# Nanobody mutants against a bacterial Acb2/Tad1 hairpin domain-containing protein

Target sequence: MSKLSAEQEADLDHAYGYHAPSPDQIERYAAINAAAKNFERVVLEQCPSSADRSAAQRQIRDARMTANRSIALHK

Starting nanobody, numbered sequentially along the chain: QWQLVESGGGLVQAGGSLRLSCTASGFTYIIDVMGWYRQTAGNEREWVAFIYKDGTIYYADSVKGRFTISRDNAKNTVYLQMNSLKPEDTAVYYCATLDVSRDYSFSWGQGTPVTVSS

Computed backbone of the complex, before any changes:
């Protein structure tokens, strides 16, 4: 087994650390959440109940989290 | 389950004061960020003030020195003391919450109207 480099350890600390939001980031999180909520609303209104609809809902929620993480981790 | 309930809005003459409050009920944890937005007719909402659970505070430039935000962490309640009110402060004021450490969830209250007459 190999040791991680100092750079790899720093990257982990950054990725898994707490990132207090600035006011600008709060605005960005609000925008992403609103768009994801609206997309999920349309899926529920337009799509029949099915495994595909349930999968779409999960994928929307995953995309929201990933998008918000890109905001939070931006140096 | 969980709700944001605002109060304290109303009509006041220029130079006057109002105190807004907002309680976030249904939470079992202390919310990371609480704050206030406002919206005038025909414009997008703009943030006014944020207060973090560790006590860090931000104000928009247009309200610095006139508005004071505070919070009661045990009750998940945020307050906005608005002094030296101007007609341009006339807006619907919205309470907002953000949980960065949990899931980036963001919530809005229903809004409380504030009218500042000259």
């Amino acid at each position: 087994m190999s040791k991680l480099s100092a750079e790899q350890e720093a990257d982990l600390d950054h990725a898994y650390g707490y990132h207090a939001p600035s006011p600008d980031q709060i605005e960005r999180y609000a925008a992403i959440n609103a768009a994801a909520k609206n997309f999920e609303r349309v899926v529920l209104e337009q799509c029949p109940s099915s495994a595909d609809r349930s999968a779409a809902q999960r994928q929307i929620r995953d995309a929201r989290m990933t998008a918000n993480r890109s905001i939070a981790l931006h140096k | 389950q969980w709700q944001l309930v605002e109060s304290g809005g109303g009509l006041v003459q220029a130079g006057g004061s109002l105190r807004l409050s907002c309680t976030a009920s249904g939470f079992t944890y202390i919310i990371d960020v609480m704050g206030w937005y406002r919206q005038t007719a025909g414009n997008e909402r703009e943030w006014v003030a944020f207060i973090y659970k560790d006590g860090t505070i931000y104000y928009a430039d247009s309200v610095k020195g006139r508005f004071t935000i505070s919070r009661d962490n045990a009750k998940n309640t945020v307050y906005l003391q608005m002094n030296s009110l101007k007609p341009e402060d006339t807006a619907v004021y919205y309470c907002a919450t953000l949980d960065v450490s949990r899931d980036y969830s963001f919530s809005w209250g229903q809004g409380t109207p504030v009218t500042v007459s000259s």

Every structure and binding effect described here is computed, not measured.

## Mutant 1: F106S

The starting design is the first incumbent, and its CDR3 residue Phe106 rests against target Ile26 and Ala30. Is the effect of F106S on affinity positive, negative, or null?

Prediction: Negative. No reliable bound structure emerges. Serine is probably too small and polar to cover this nonpolar patch of helix.

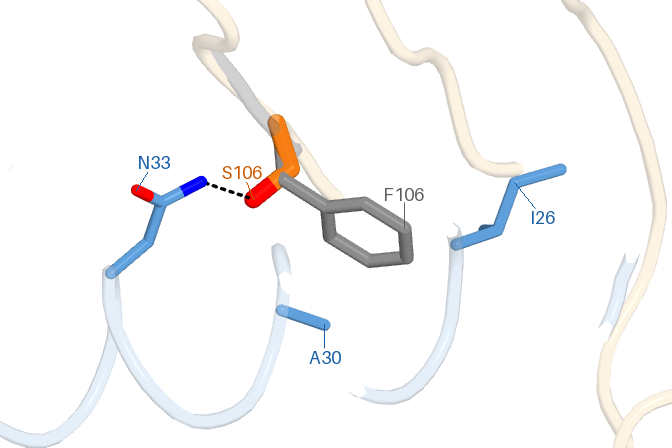
F106S beside target Ile26, Ala30 and Asn33, with the old side chain gray, the new one orange and target residues blue. Here and below, any dashes link polar atoms that lie close in one sampled model; the text follows the consensus of the predictions, so the two can differ.

## Mutant 2: Y104M + F106Y

Binder Tyr104 touches target Tyr29, Met65, Asn68, Arg69 and Ala72, while Phe106 covers Ile26 and Ala30. Would Y104M + F106Y make binding worse or better?

Prediction: Worse. The binder cannot be placed with confidence, and neither edit can be blamed separately.

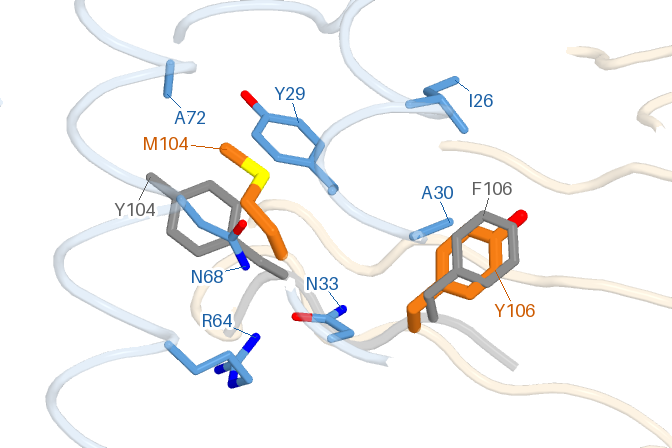
Y104M + F106Y among target Ile26, Tyr29, Ala30, Asn68 and Ala72.

## Mutant 3: S101G

Ser101, in CDR3, leans on target Tyr18. True or false: with S101G, the binder no longer binds as well as the incumbent.

Prediction: False; it binds about as well. Glycine only grazes Tyr18, which binder Asp32 now contacts. The serine side chain seems dispensable, but the incumbent stays.

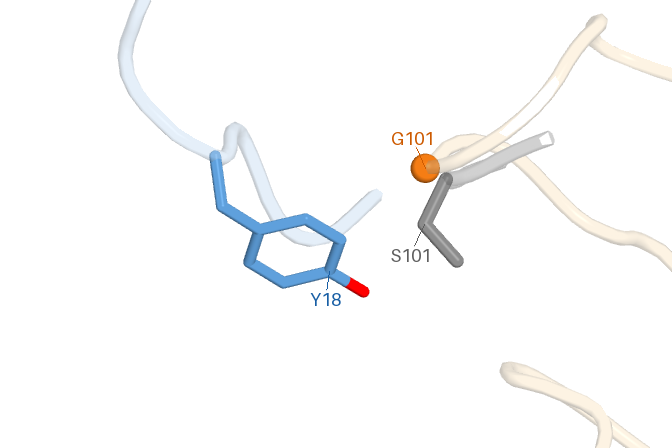
S101G next to target Tyr18.

## Mutant 4: S101W

A bulky tryptophan replaces the same serine beside target Tyr18. Is the S101W mutant a stronger binder?

Prediction: No, it binds about as well, and is not kept. Trp101 still meets Tyr18, while contacts elsewhere come and go. This position appears indifferent to size.

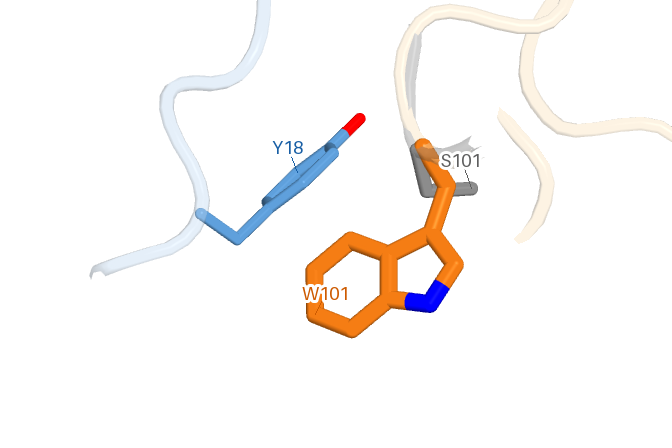
S101W next to target Tyr18.

## Mutant 5: D103M

Asp103, in CDR3, contributes only a backbone hydrogen bond to target Arg64. Is the effect of D103M on affinity positive, negative, or null?

Prediction: Positive, and large; this becomes the incumbent. Met103 lies against target Met65 and Arg69, and its backbone bonds to Arg64 and Asn68. Binder Asp32 and the Arg102 backbone gain hydrogen bonds to target Tyr18 and Arg64, respectively, though some other CDR3 contacts lapse. A flexible, nonpolar side chain likely buries helix surface that charged aspartate covers poorly.

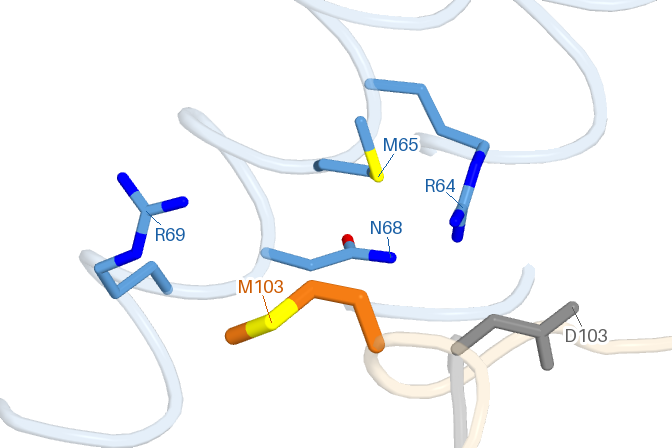
D103M with target Arg64, Met65, Asn68 and Arg69.

## Mutant 6: Y104W

Binder Tyr104 now hydrogen-bonds to the backbone of target His19 and touches Tyr29, Asn68 and Ala72. Hypothetically, would Y104W make binding worse or better?

Prediction: Worse. Tryptophan bonds to target Tyr29 and reaches Met65 and Arg69, but loses His19. The hydrogen bonds gained with D103M also vanish, suggesting that the larger ring displaces the loop.

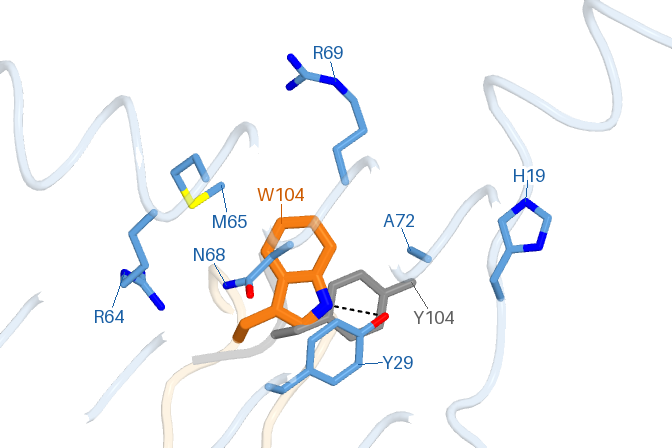
Y104W among target His19, Tyr29, Met65, Asn68 and Arg69.

## Mutant 7: M103D + F106H

Binder Met103 covers target Met65 and Arg69, and Phe106 meets Ile26, Ala30 and Asn33. True or false: M103D + F106H binds less well than the incumbent.

Prediction: True, far less well. Asp103 loses target Asn68 and Arg69, while His106 touches Tyr29 and Ala30 and hydrogen-bonds to Asn33. Undoing D103M plausibly explains much of the drop; histidine's share is unknown.

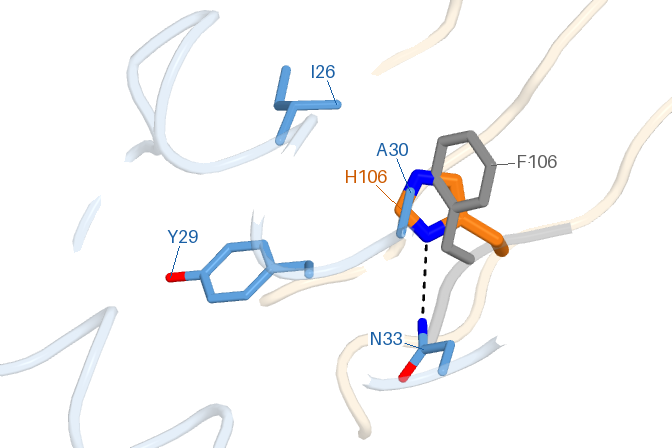
F106H beside target Ile26, Tyr29, Ala30 and Asn33.

## Mutant 8: R102W + M103W

Binder Arg102 and Met103 both bond to target Arg64 through their backbones, and the methionine side chain lies along that helix. Is R102W + M103W a stronger binder?

Prediction: No, it is far weaker. There is no trustworthy complex to inspect. Adjacent tryptophans may be too bulky for the loop to settle against the helix.

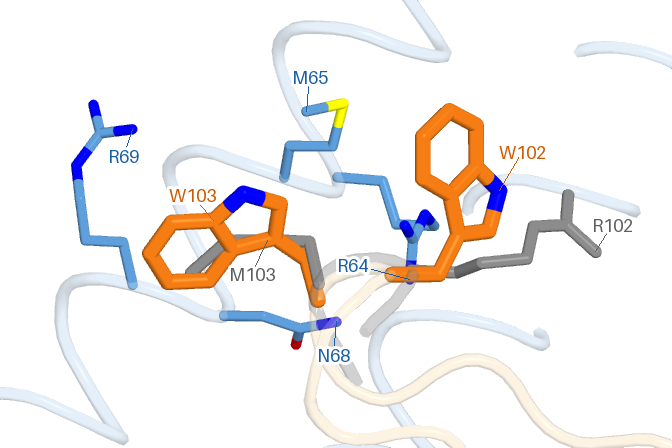
R102W + M103W near target Arg64, Met65, Asn68 and Arg69.

## Mutant 9: S105L + F106I

Binder Ser105 only brushes target Asn33 and Arg64, while Phe106 sits on Ile26, Ala30 and Asn33. Is the effect of S105L + F106I on affinity positive, negative, or null?

Prediction: Positive, so both edits join D103M in the incumbent. Leu105 rests on target Arg64, Ile106 meets Tyr29 and Ala30, and binder Leu98 regains target Ile26. Leucine may suit the hydrocarbon stretch of the arginine, and isoleucine keeps its position nonpolar, but the credit belongs to the pair.

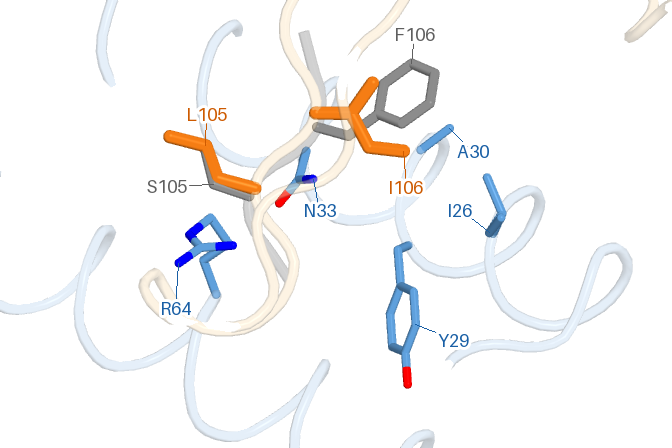
S105L + F106I with target Ile26, Tyr29, Ala30, Asn33 and Arg64.

## Mutant 10: R102Y

Binder Arg102 engages target Arg64 through its backbone alone. Would R102Y make binding worse or better?

Prediction: Worse. Tyrosine keeps the same hydrogen bond, so the contacts do not explain the loss.

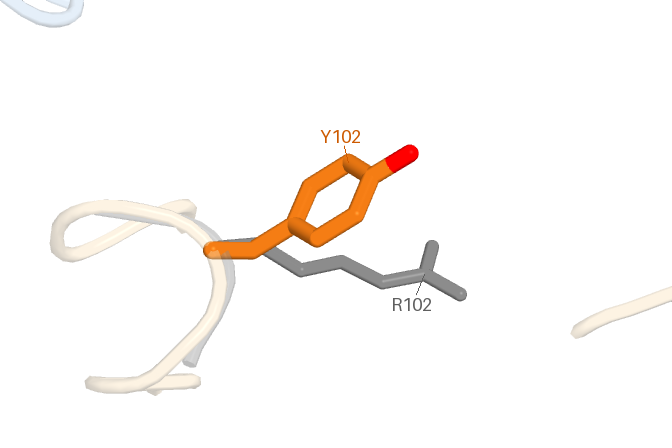
R102Y, with no target residue near enough to draw.

## Mutant 11: Y58H + Y104I

Tyr58, in CDR2, lies against target Pro23. Binder Tyr104 bonds to the target's His19 backbone and touches Pro21, Tyr29 and Ala72. True or false: with Y58H + Y104I, binding falls below the incumbent's.

Prediction: True, far below. No dependable binding arrangement is found. Isoleucine lacks tyrosine's ring and hydroxyl, a plausible cost, though Y58H may also contribute.

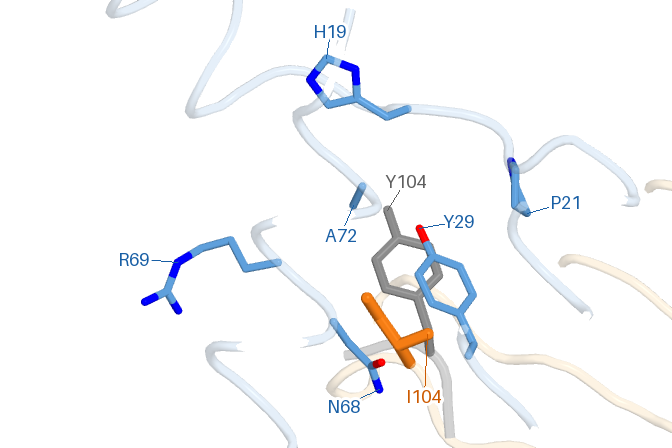
Y104I among target His19, Pro21, Tyr29 and Ala72.

## Mutant 12: Y58R

Here only binder Tyr58, the ring against target Pro23, changes. Is the Y58R mutant a stronger binder?

Prediction: No, it is weaker. Arginine still touches Pro23, so the contacts give no clear cause. An aromatic face may suit proline better than a flexible, charged chain does.

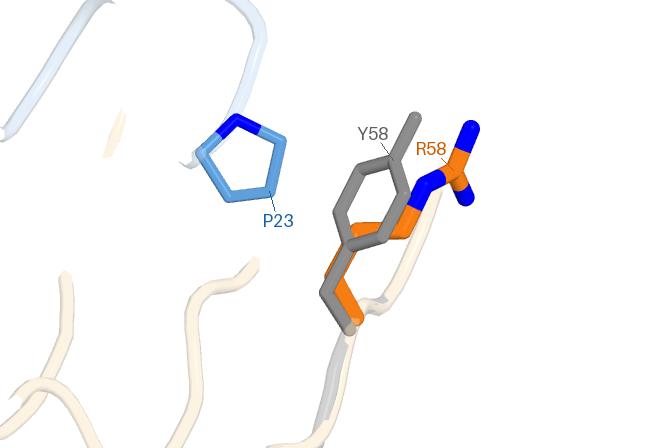
Y58R beside target Pro23.

## Mutant 13: Y52H

Tyr52, in CDR2, rests on target Pro21 and hydrogen-bonds to its backbone. Is the effect of Y52H on affinity positive, negative, or null?

Prediction: Strongly negative. Histidine keeps both interactions and adds target Ala20. However, binder Trp47 loses target Glu27, and Tyr104 loses its bond to target His19. The shorter side chain may hold Pro21 only by shifting how the binder sits.

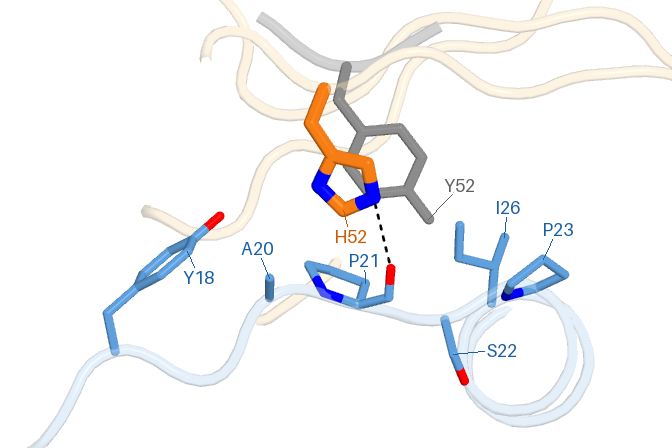
Y52H along target Ala20, Pro21, Ser22 and Pro23.

## Mutant 14: Y52I + V100Y

Binder Tyr52 and Val100 both touch target Pro21, and the valine also meets Tyr18. Hypothetically, would Y52I + V100Y make binding worse or better?

Prediction: Much worse. Ile52 touches Pro21 without the hydrogen bond, while Tyr100 keeps Tyr18 and bonds to the backbone of target Gly17. Binder Phe50, Leu98 and Tyr104 each lose some packing. Removing Tyr52 is a likely cause, given Y52H, but these edits are not tested apart.

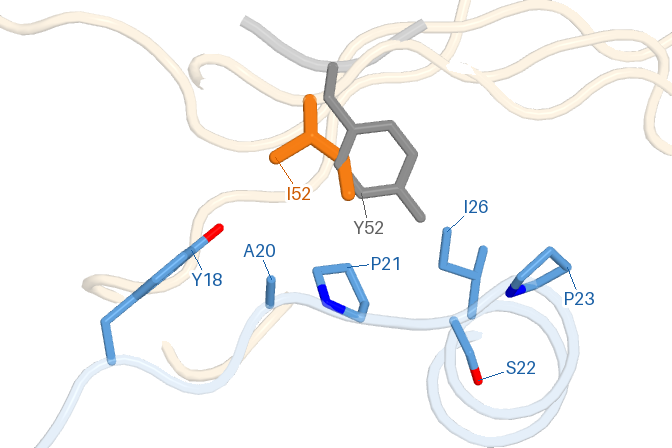
Y52I along target Tyr18, Ala20, Pro21 and Pro23.

## Mutant 15: L98V

Leu98, in CDR3, contacts target Pro21, Ile26 and Tyr29. True or false: with L98V, the binder no longer binds as well as the incumbent.

Prediction: False; it binds better, and L98V is carried forward. Valine retains only Ile26, but binder Asp32, Tyr52 and Met103 gain packing against target Tyr18, Ala20 and Asn68, respectively. A smaller side chain may let the surrounding loops sit closer.

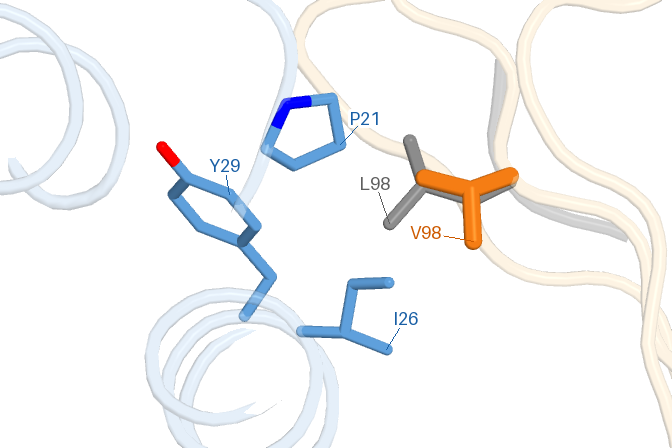
L98V with target Pro21, Ile26 and Tyr29.

## Mutant 16: Y104H + L105T

Binder Tyr104 still spans target His19, Pro21, Tyr29 and Ala72, and Leu105 lies on Arg64. Is Y104H + L105T a stronger binder?

Prediction: No, it is much weaker. His104 keeps Pro21 and hydrogen-bonds to Tyr29 but misses His19 and Ala72, while Thr105 hardly reaches target Asn33 and Arg64. Both replacements may simply be too short.

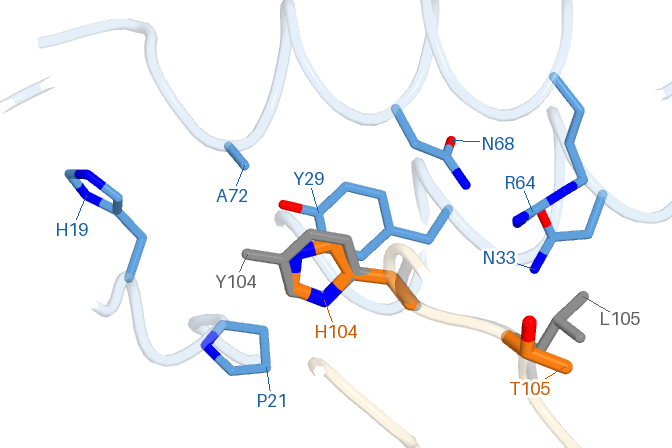
Y104H + L105T among target His19, Pro21, Tyr29, Asn33 and Arg64.

## Mutant 17: Y104R

Arginine replaces binder Tyr104, whose hydroxyl reaches target His19 and whose ring sits among Pro21, Tyr29 and Ala72. Is the effect of Y104R on affinity positive, negative, or null?

Prediction: Negative, by a wide margin. Arginine hydrogen-bonds to the His19 backbone and Tyr29, yet loses Pro21 and Ala72. Hydrogen bonds apparently cannot replace the fit of the ring, and burying a charge here may be costly.

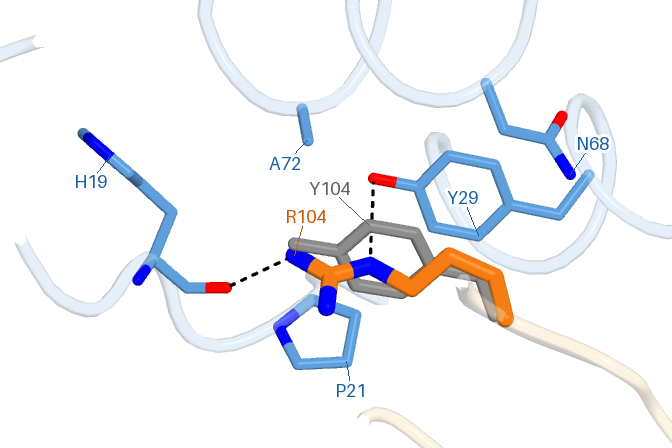
Y104R among target His19, Pro21, Tyr29 and Ala72.

## The final design: L98V + D103M + S105L + F106I

Mutant 15 is the best of the series. Its interface is modelled with confidence, and it is predicted to bind far better than the start.

Final sequence: QWQLVESGGGLVQAGGSLRLSCTASGFTYIIDVMGWYRQTAGNEREWVAFIYKDGTIYYADSVKGRFTISRDNAKNTVYLQMNSLKPEDTAVYYCATVDVSRMYLISWGQGTPVTVSS

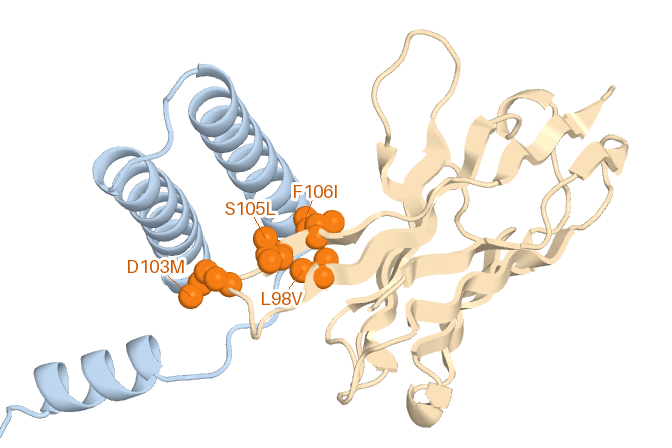
The final complex, with the target pale blue, the binder pale orange and side chains that differ from the start as orange spheres.

## What this target wants from a binder

Against the target's helices, the predictions favor nonpolar CDR3 side chains of moderate size. Met103, on target Met65, Asn68 and Arg69, brings the largest gain. Compact Val98 suits target Ile26, and Leu105 and Ile106 are favored together, against target Arg64 and the Tyr29 and Ala30 patch.

Around the target's loop, they favor binder tyrosines: Tyr52 bonding to the Pro21 backbone, Tyr58 against nearby Pro23, and Tyr104 linking the His19 backbone to the helices. Binder Asp32, Val33, Phe50 and Val100, with framework Tyr37 and Trp47, complete the modelled interface, though none is tested alone.

The predictions argue against replacing Tyr52, Tyr58 or Tyr104, and against tyrosine at binder position 102, aspartate at 103, tryptophans at both, or serine at 106. Position 101 tolerates small and large residues alike. Overall, they favor side chains that let neighboring residues sit well, even at the price of some contacts of their own.